Engineer: The binder covers a largely hydrophobic surface on a CDC48 domain-containing protein from Thermococcaceae, formed by a loop, the helix after it and a turn between strands.

The target sequence is: MKIVLKPLFDAELPAGFEEIIRSKLVGREVKTGETVEIDLLGRPLAYKVVLADPSPMKVSKNTRIEITRSEVKEITLEFDEEVREVLPFSKGLVIVLENEVRIYNWSGQKIYSREFEELKEVRVAEGKVVVVHGSKVTVIEP

The starting 63-residue minibinder is: NRREKFRFEQFFPDKSERPAMRYYRRFVRAFSRLLAGLGFPSTFRNRWDSDTGILTIDLEVSD

Co-folded model of the target and the binder:
Amino acid sequence: MKIVLKPLFDAELPAGFEEIIRSKLVGREVKTGETVEIDLLGRPLAYKVVLADPSPMKVSKNTRIEITRSEVKEITLEFDEEVREVLPFSKGLVIVLENEVRIYNWSGQKIYSREFEELKEVRVAEGKVVVVHGSKVTVIEP
Amino acid sequence: NRREKFRFEQFFPDKSERPAMRYYRRFVRAFSRLLAGLGFPSTFRNRWDSDTGILTIDLEVSD
């Protein structure tokens, strides 16, 4: 479980500041796109939740916390196998793996995943995802 | 009057004090700069445990 935060205030945050943030957020539910505030002796320090994976999620002591200051939005999706195809469409990205199709929205949240036996082809048309697997065609409407 | 305390632990596999103290000094410099910019007095203490190789840093922030 991971969250990426962008400070909404000007300050250089030192390495390790994530521990202060974690201590203030543990037990709170967060979701991608929301603004969260942590309180430091009455002073609110606001962060944009750039990504919560999953979303929503409850922050725990084991939650991975990253801080970004980039003005350009960048989201990296990591996979434990080679990505065969990436098919962008109006609602996000279709990621084709060896025997799995995953769909992510533009916020980087996974909104669909399914393993398919004999996965042959994936296409996107008119906002629908069409999967050819074995002698079957499955249509996904995200 | 108000105070908040935070504890940080850093493991040093070689159990060498010199890298731990270098880390501590960098930590204090960076956090002091941030907290001073936010208007908060702060104090730092450390504990080096040579048997475990763990540096413990206690940060107290006050208003």
């Amino acid at each position: 479980m991971k969250i990426v935060l962008k400070p909404l205030f000007d300050a250089e945050l030192p390495a390790g500041f994530e521990e202060i943030i974690r201590s203030k957020l543990v037990g709170r539910e967060v979701k991608t796109g929301e603004t969260v505030e942590i309180d430091l002796l009455g002073r609110p320090l606001a962060y944009k939740v750039v990504l919560a994976d999953p979303s929503p999620m409850k922050v725990s002591k084991n939650t991975r916390i990253e801080i970004t200051r980039s003005e350009v939005k960048e989201i990296t999706l990591e996979f434990d196998e080679e990505v065969r195809e990436v098919l962008p469409f109006s609602k996000g990205l279709v990621i084709v793996l060896e025997n799995e199709v995953r769909i992510y929205n533009w916020s980087g949240q996974k909104i669909y995943s399914r393993e398919f036996e004999e996965l042959k082809e994936v296409r996107v048309a008119e906002g629908k995802v069409v999967v050819v697997h074995g002698s079957k065609v499955t249509v996904i409407e995200p | 009057n108000r105070r908040e305390k935070f504890r940080f632990e850093q493991f040093f596999p070689d159990k060498s004090e010199r890298p731990a103290m270098r880390y501590y000094r960098r930590f204090v410099r960076a956090f002091s700069r941030l907290l001073a910019g936010l208007g908060f007095p702060s104090t730092f203490r450390n504990r080096w445990d040579s048997d475990t190789g763990i540096l413990t840093i206690d940060l107290e922030v006050s208003d």

How do they meet?

Analyst: The binder's helix lies against target Leu13, Pro14 and Phe17. Its first strand meets target Glu19, Ile20 and Lys24, while the loop after its helix covers target Leu40, Leu41 and Arg43. All structures and outcomes here come from computational predictions assessed at the interface, not from measurements.

Engineer: Binder Leu34, in the helix, touches target Leu13, Pro14 and Phe17. Would you expect p.Leu34Phe to help engagement?

Analyst: Yes, it is predicted to help, and this mutant becomes the reference, the best design so far, on which the next is built and judged. Phe34 keeps those contacts and adds target Ala11, while binder Phe31 gains target Ile20. The broader ring probably covers this nonpolar patch more fully.

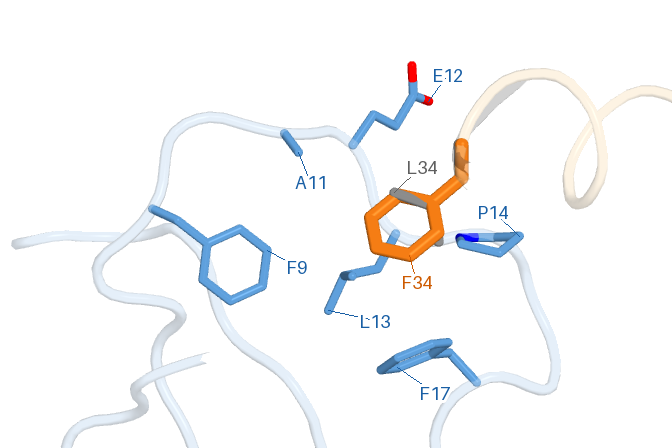
The p.Leu34Phe replacement, with the old side chain gray, the new one orange, and target residues including Ala11, Leu13, Pro14 and Phe17 blue. Only one of the repeated predictions is pictured each time, with dashes for its possible hydrogen bonds; the text goes by what most predictions agree on, which may be fewer bonds.

Engineer: Its neighbour Leu35 only grazes target Leu40. Is p.Leu35Ile favourable or unfavourable for binding?

Analyst: Unfavourable, as modelled. Ile35 has no lasting target contact, and binder Phe40 loses target Leu40. Branching close to the backbone may suit this helix poorly and disturb nearby packing.

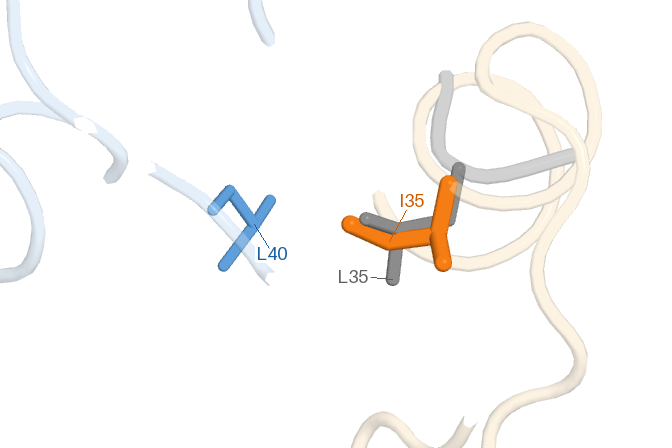
The p.Leu35Ile replacement beside target Leu40.

Engineer: Phe31, also in the binder's helix, rests against target Pro14, Gly16, Phe17 and Ile20. Would a p.Phe31Ala mutant lose grip?

Analyst: Yes, its predicted grip loosens greatly. No reliable bound arrangement emerges, so there are no new contacts to describe. A methyl group presumably cannot fill the space the ring occupies at the start of the target's helix.

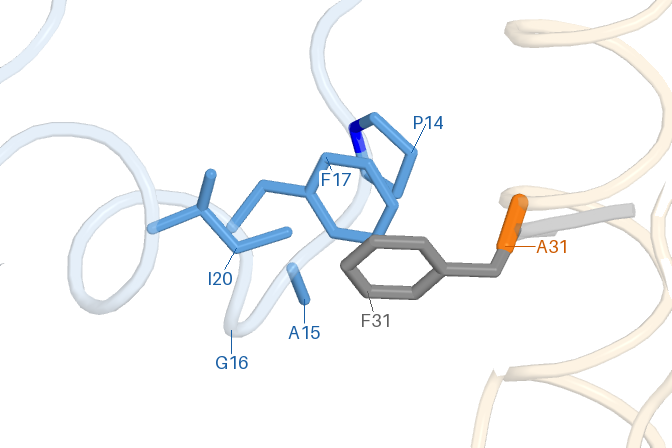
The p.Phe31Ala replacement with target Pro14, Gly16, Phe17 and Ile20.

Engineer: The binder's loop residue Phe40 touches target Leu40, Leu41 and Arg43. Tell me if p.Phe40Leu compromises binding.

Analyst: It doesn't; predicted binding strengthens, and this becomes the reference. Leucine keeps the same partners. Elsewhere, binder Leu38 gains target Leu45, and target Arg43 gains a hydrogen bond from the binder's Gly39 backbone and a salt bridge with binder Asp63. The smaller side chain may let the loop settle closer.

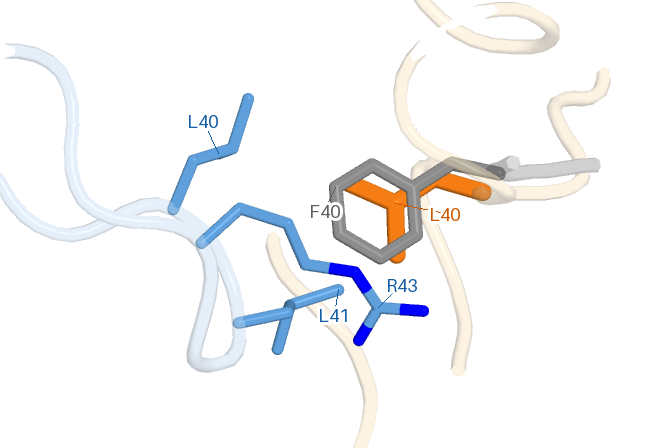
The p.Phe40Leu replacement with target Leu40, Leu41 and Arg43.

Engineer: Back to binder Phe31, over target Pro14, Gly16, Phe17 and Ile20. Should p.Phe31Asp help engagement?

Analyst: No, it is expected to hinder it severely. Asp31 retains only target Pro14, and a new contact between binder Phe27 and target Ala15 does not compensate. As with alanine, losing the ring is the likely cause, and placing a charge against nonpolar surface may add to the cost.

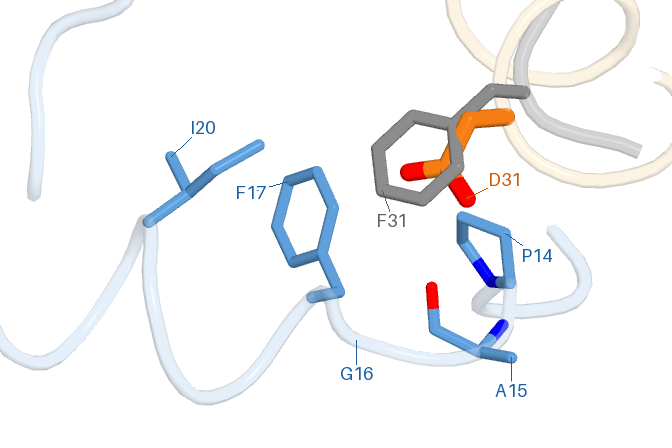
The p.Phe31Asp replacement with target Pro14, Gly16, Phe17 and Ile20.

Engineer: Ser62, on the binder's third strand, just brushes target Leu41. State whether p.Ser62Glu is favourable or unfavourable.

Analyst: Neither; it looks neutral in the prediction, so the reference stands. Glu62 also only brushes that leucine, and its charge finds no target partner.

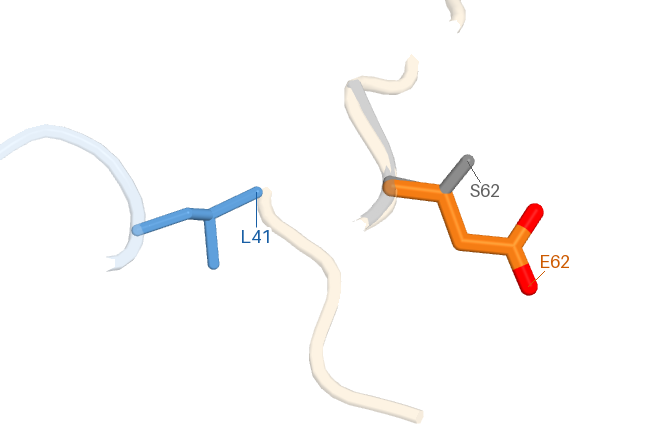
The p.Ser62Glu replacement near target Leu41.

Engineer: If that same serine at the edge of target Leu41 took a positive charge, p.Ser62Lys, would the binder lose grip?

Analyst: No, its computed grip stays about the same, and serine remains. Lys62 scarcely reaches target Leu41. Tolerance of either charge suggests that this position is peripheral.

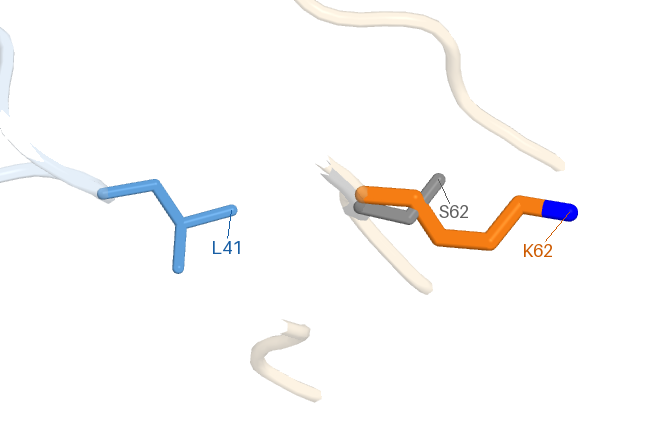
The p.Ser62Lys replacement near target Leu41.

Engineer: In the reference, binder Phe34 spans target Phe9, Ala11, Leu13, Pro14 and Phe17. Does p.Phe34Ile compromise binding?

Analyst: Yes, predicted binding is compromised. Ile34 holds on to target Pro14 alone. Being hydrophobic is apparently not enough: neither isoleucine nor the original leucine covers as much of this patch as the ring does.

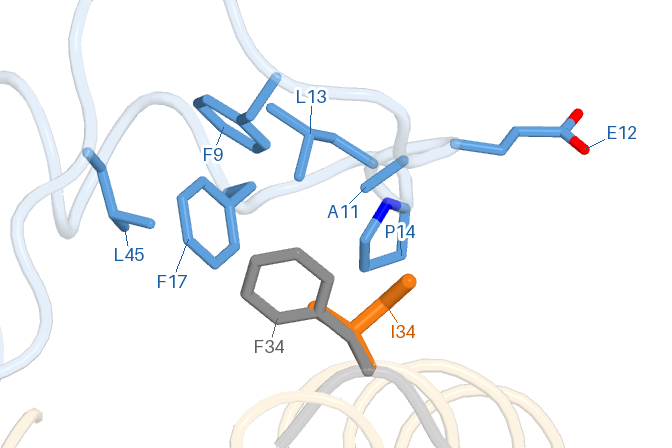
The p.Phe34Ile replacement with target Phe9, Ala11, Leu13, Pro14 and Phe17.

Engineer: Phe11, on the binder's first strand, makes no consistent target contact. Would you expect p.Phe11Tyr to help?

Analyst: Yes, modelled engagement improves, and Tyr11 joins the reference. It makes no consistent target contact either, so the contacts do not explain the gain.

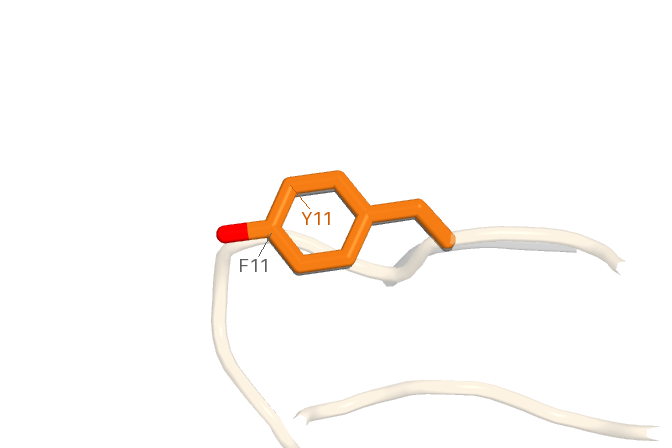
The p.Phe11Tyr replacement, with no target residue close enough to show.

Engineer: Val61, on the binder's third strand, sits against target Leu41. Is p.Val61Leu favourable or unfavourable?

Analyst: Neither, by the prediction, so the reference is unchanged. Leu61 touches target Leu40 instead, while binder Glu4 loses its hydrogen bond to the backbone of target Leu41. The gains and losses may roughly cancel.

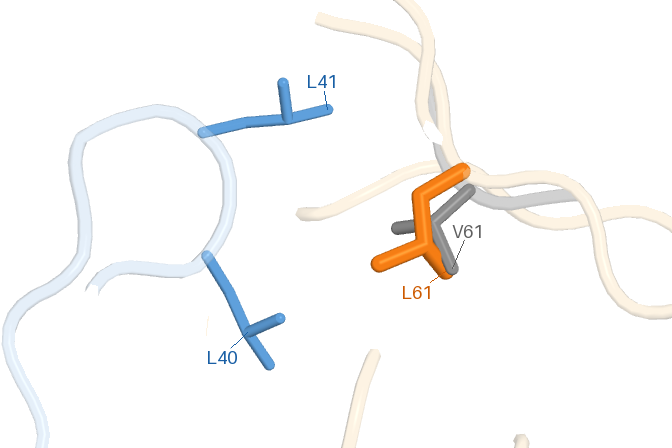
The p.Val61Leu replacement with target Leu40 and Leu41.

Engineer: Binder Leu35 still only skims target Leu40. Would a p.Leu35Phe mutant lose grip?

Analyst: No, its predicted grip is much the same, and the reference stands. Phe35 reaches target Ile20 and Leu40, but binder Phe34 loses target Ala11, and binder Glu4 lies near the similarly charged target Asp39. Those costs may offset the added packing.

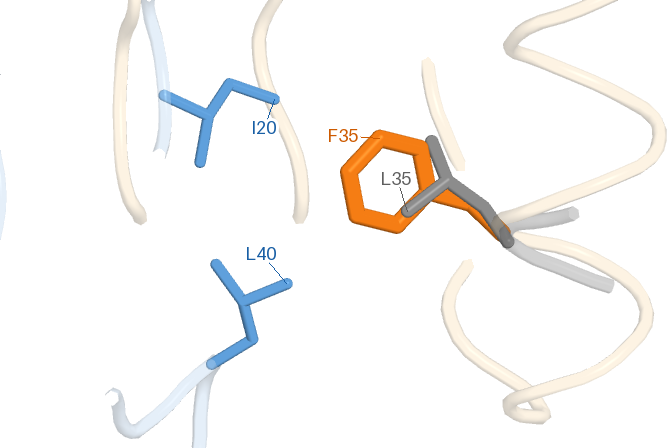
The p.Leu35Phe replacement with target Ile20 and Leu40.

Engineer: Leu38, at the end of the binder's helix, touches target Arg43 and Leu45, and its backbone hydrogen-bonds to that arginine. Tell me if p.Leu38His compromises binding.

Analyst: Yes, computed binding weakens. The backbone bond survives, but the packing against both residues disappears. The more polar histidine seems a poor substitute against leucine and the hydrocarbon stem of arginine.

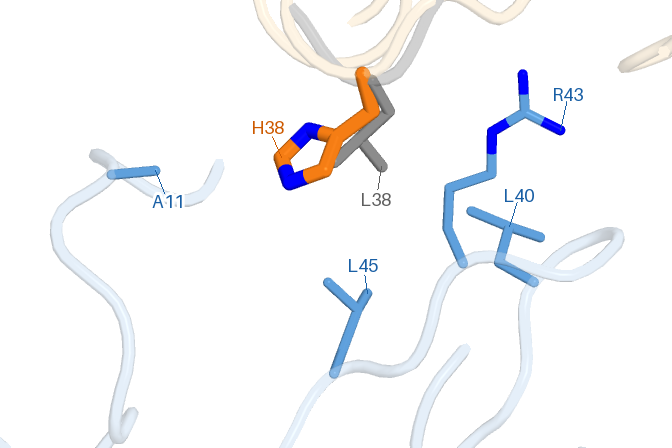
The p.Leu38His replacement with target Ala11, Leu40, Arg43 and Leu45.

Engineer: Binder Leu35 grazes target Leu40, and binder Val61 touches target Leu41. Would you expect the combination p.Leu35Phe/p.Val61Leu to help engagement?

Analyst: Yes, it is predicted to help, and both replacements enter the reference. Phe35 now meets target Phe17, while Leu61 only skims target Leu40 and Leu41. Binder Phe6 gains target Ser23 and Lys24, and binder Phe31 gains target Ala15, although binder Ala30 loses target Pro14. Each replacement looks neutral alone, so the benefit belongs to the pair, perhaps through a shift in how the binder sits.

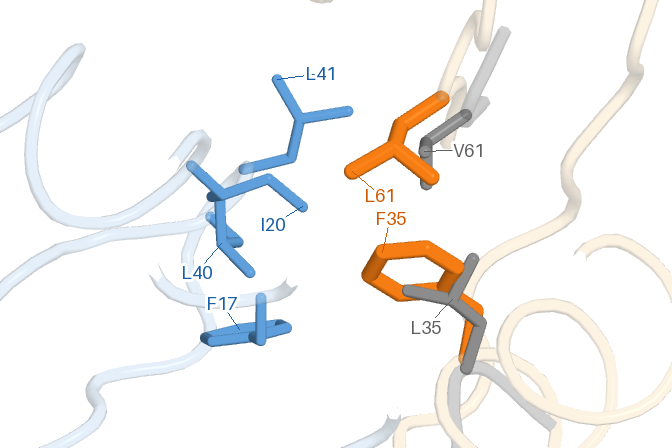
The p.Leu35Phe/p.Val61Leu replacements with target Phe17, Ile20, Leu40 and Leu41.

Engineer: Glu4, on the binder's first strand, forms a salt bridge with target Lys24 and leans on target Leu41. State whether p.Glu4His is favourable or unfavourable.

Analyst: Strongly unfavourable, as modelled. His4 hydrogen-bonds to target Lys24 and touches target Leu40 and Leu41. Binder Phe6 loses target Leu40, while binder Phe34 gains target Phe9. A mostly uncharged histidine probably cannot replace the attraction between opposite charges, even with a hydrogen bond.

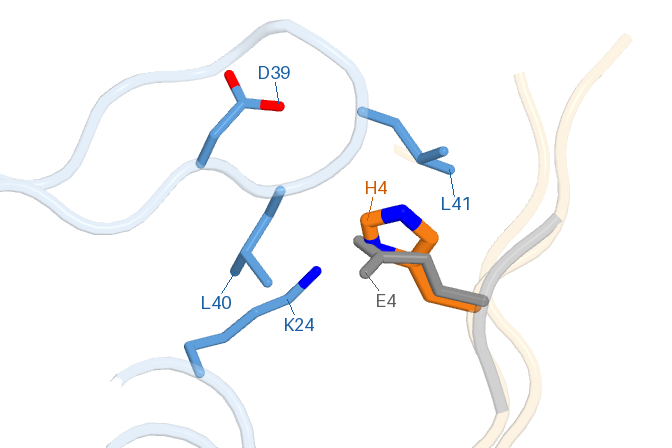
The p.Glu4His replacement with target Lys24, Asp39, Leu40 and Leu41.

Engineer: The binder's own Leu40 nestles against target Leu40, Leu41 and Arg43, and binder Leu61 lightly contacts those target leucines. Would p.Leu40Asp/p.Leu61Phe loosen its grip?

Analyst: Yes, its expected grip loosens sharply, and the binder cannot be placed with confidence. Aspartate may be costly to bury against leucines, or phenylalanine may crowd the turn. Neither appears alone, so the blame cannot be divided.

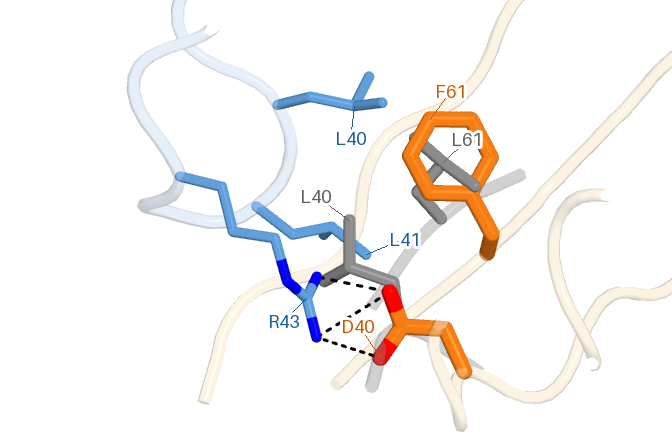
The p.Leu40Asp/p.Leu61Phe replacements with target Leu40, Leu41 and Arg43.

Engineer: Phe8, on the binder's first strand, touches target Glu19 and Ile20. Binder Leu38 touches target Leu45 and bonds through its backbone to target Arg43. Does p.Phe8Tyr/p.Leu38Gln compromise binding?

Analyst: Yes, predicted binding suffers. Tyr8 touches target Gly16 and hydrogen-bonds to its backbone, keeping Glu19 but leaving Ile20. Gln38 retains only the backbone bond. Binder Phe6 loses target Ser23 and Lys24, and binder Phe31 loses target Ile20. Lost packing probably outweighs the new bond, though neither replacement's share is isolated.

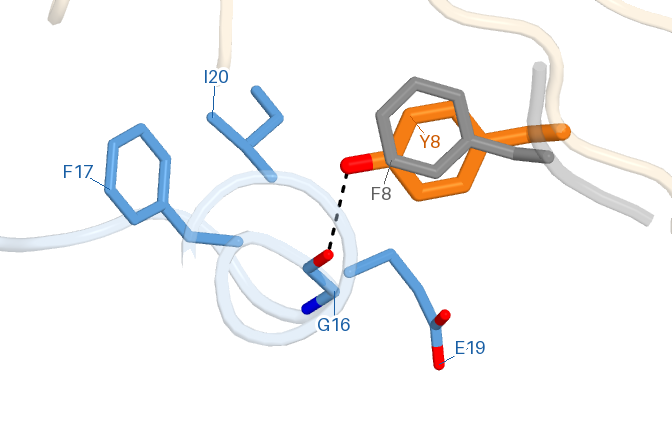
The p.Phe8Tyr replacement with target Gly16, Phe17, Glu19 and Ile20.

Engineer: Which design ranks highest overall?

Analyst: The mutant carrying p.Phe11Tyr/p.Leu34Phe/p.Leu35Phe/p.Phe40Leu/p.Val61Leu. It ranks far above the start, with a confidently predicted interface.

Its sequence is: NRREKFRFEQYFPDKSERPAMRYYRRFVRAFSRFFAGLGLPSTFRNRWDSDTGILTIDLELSD

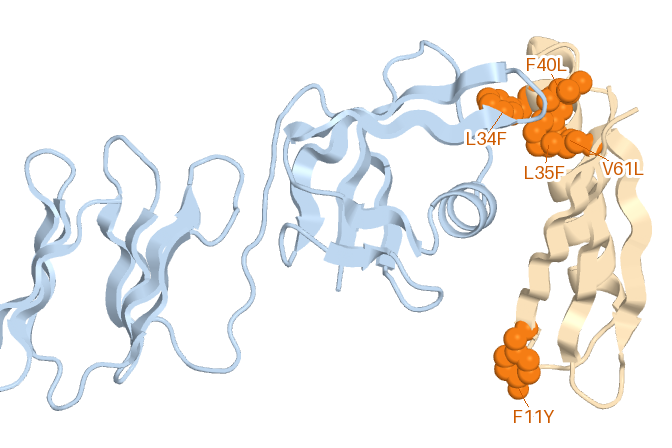
The whole final complex, with the target pale blue, the binder pale orange and side chains that differ from the start as orange spheres.

Engineer: So what does this target want from a binder?

Analyst: The predictions favour phenylalanine at binder positions 31 and 34, covering the patch around target Pro14 and Phe17, and glutamate at position 4 to pair with target Lys24. They favour leucine at binder positions 38 and 40, against target Leu45, Leu40 and Leu41, with the nearby binder backbone and Asp63 holding target Arg43. Binder Phe6 and Phe8 cover target Ile20, though neither is varied alone.

Binder Phe35 and Leu61 are favoured as a pair, Tyr11 is favoured without an evident contact, and position 62 accepts either charge. The predictions argue against removing the rings at 31 or 34, putting isoleucine at 35, giving up the salt bridge at 4, or making 38 polar. A charge at 40 also looks risky, although that evidence comes only from a double replacement.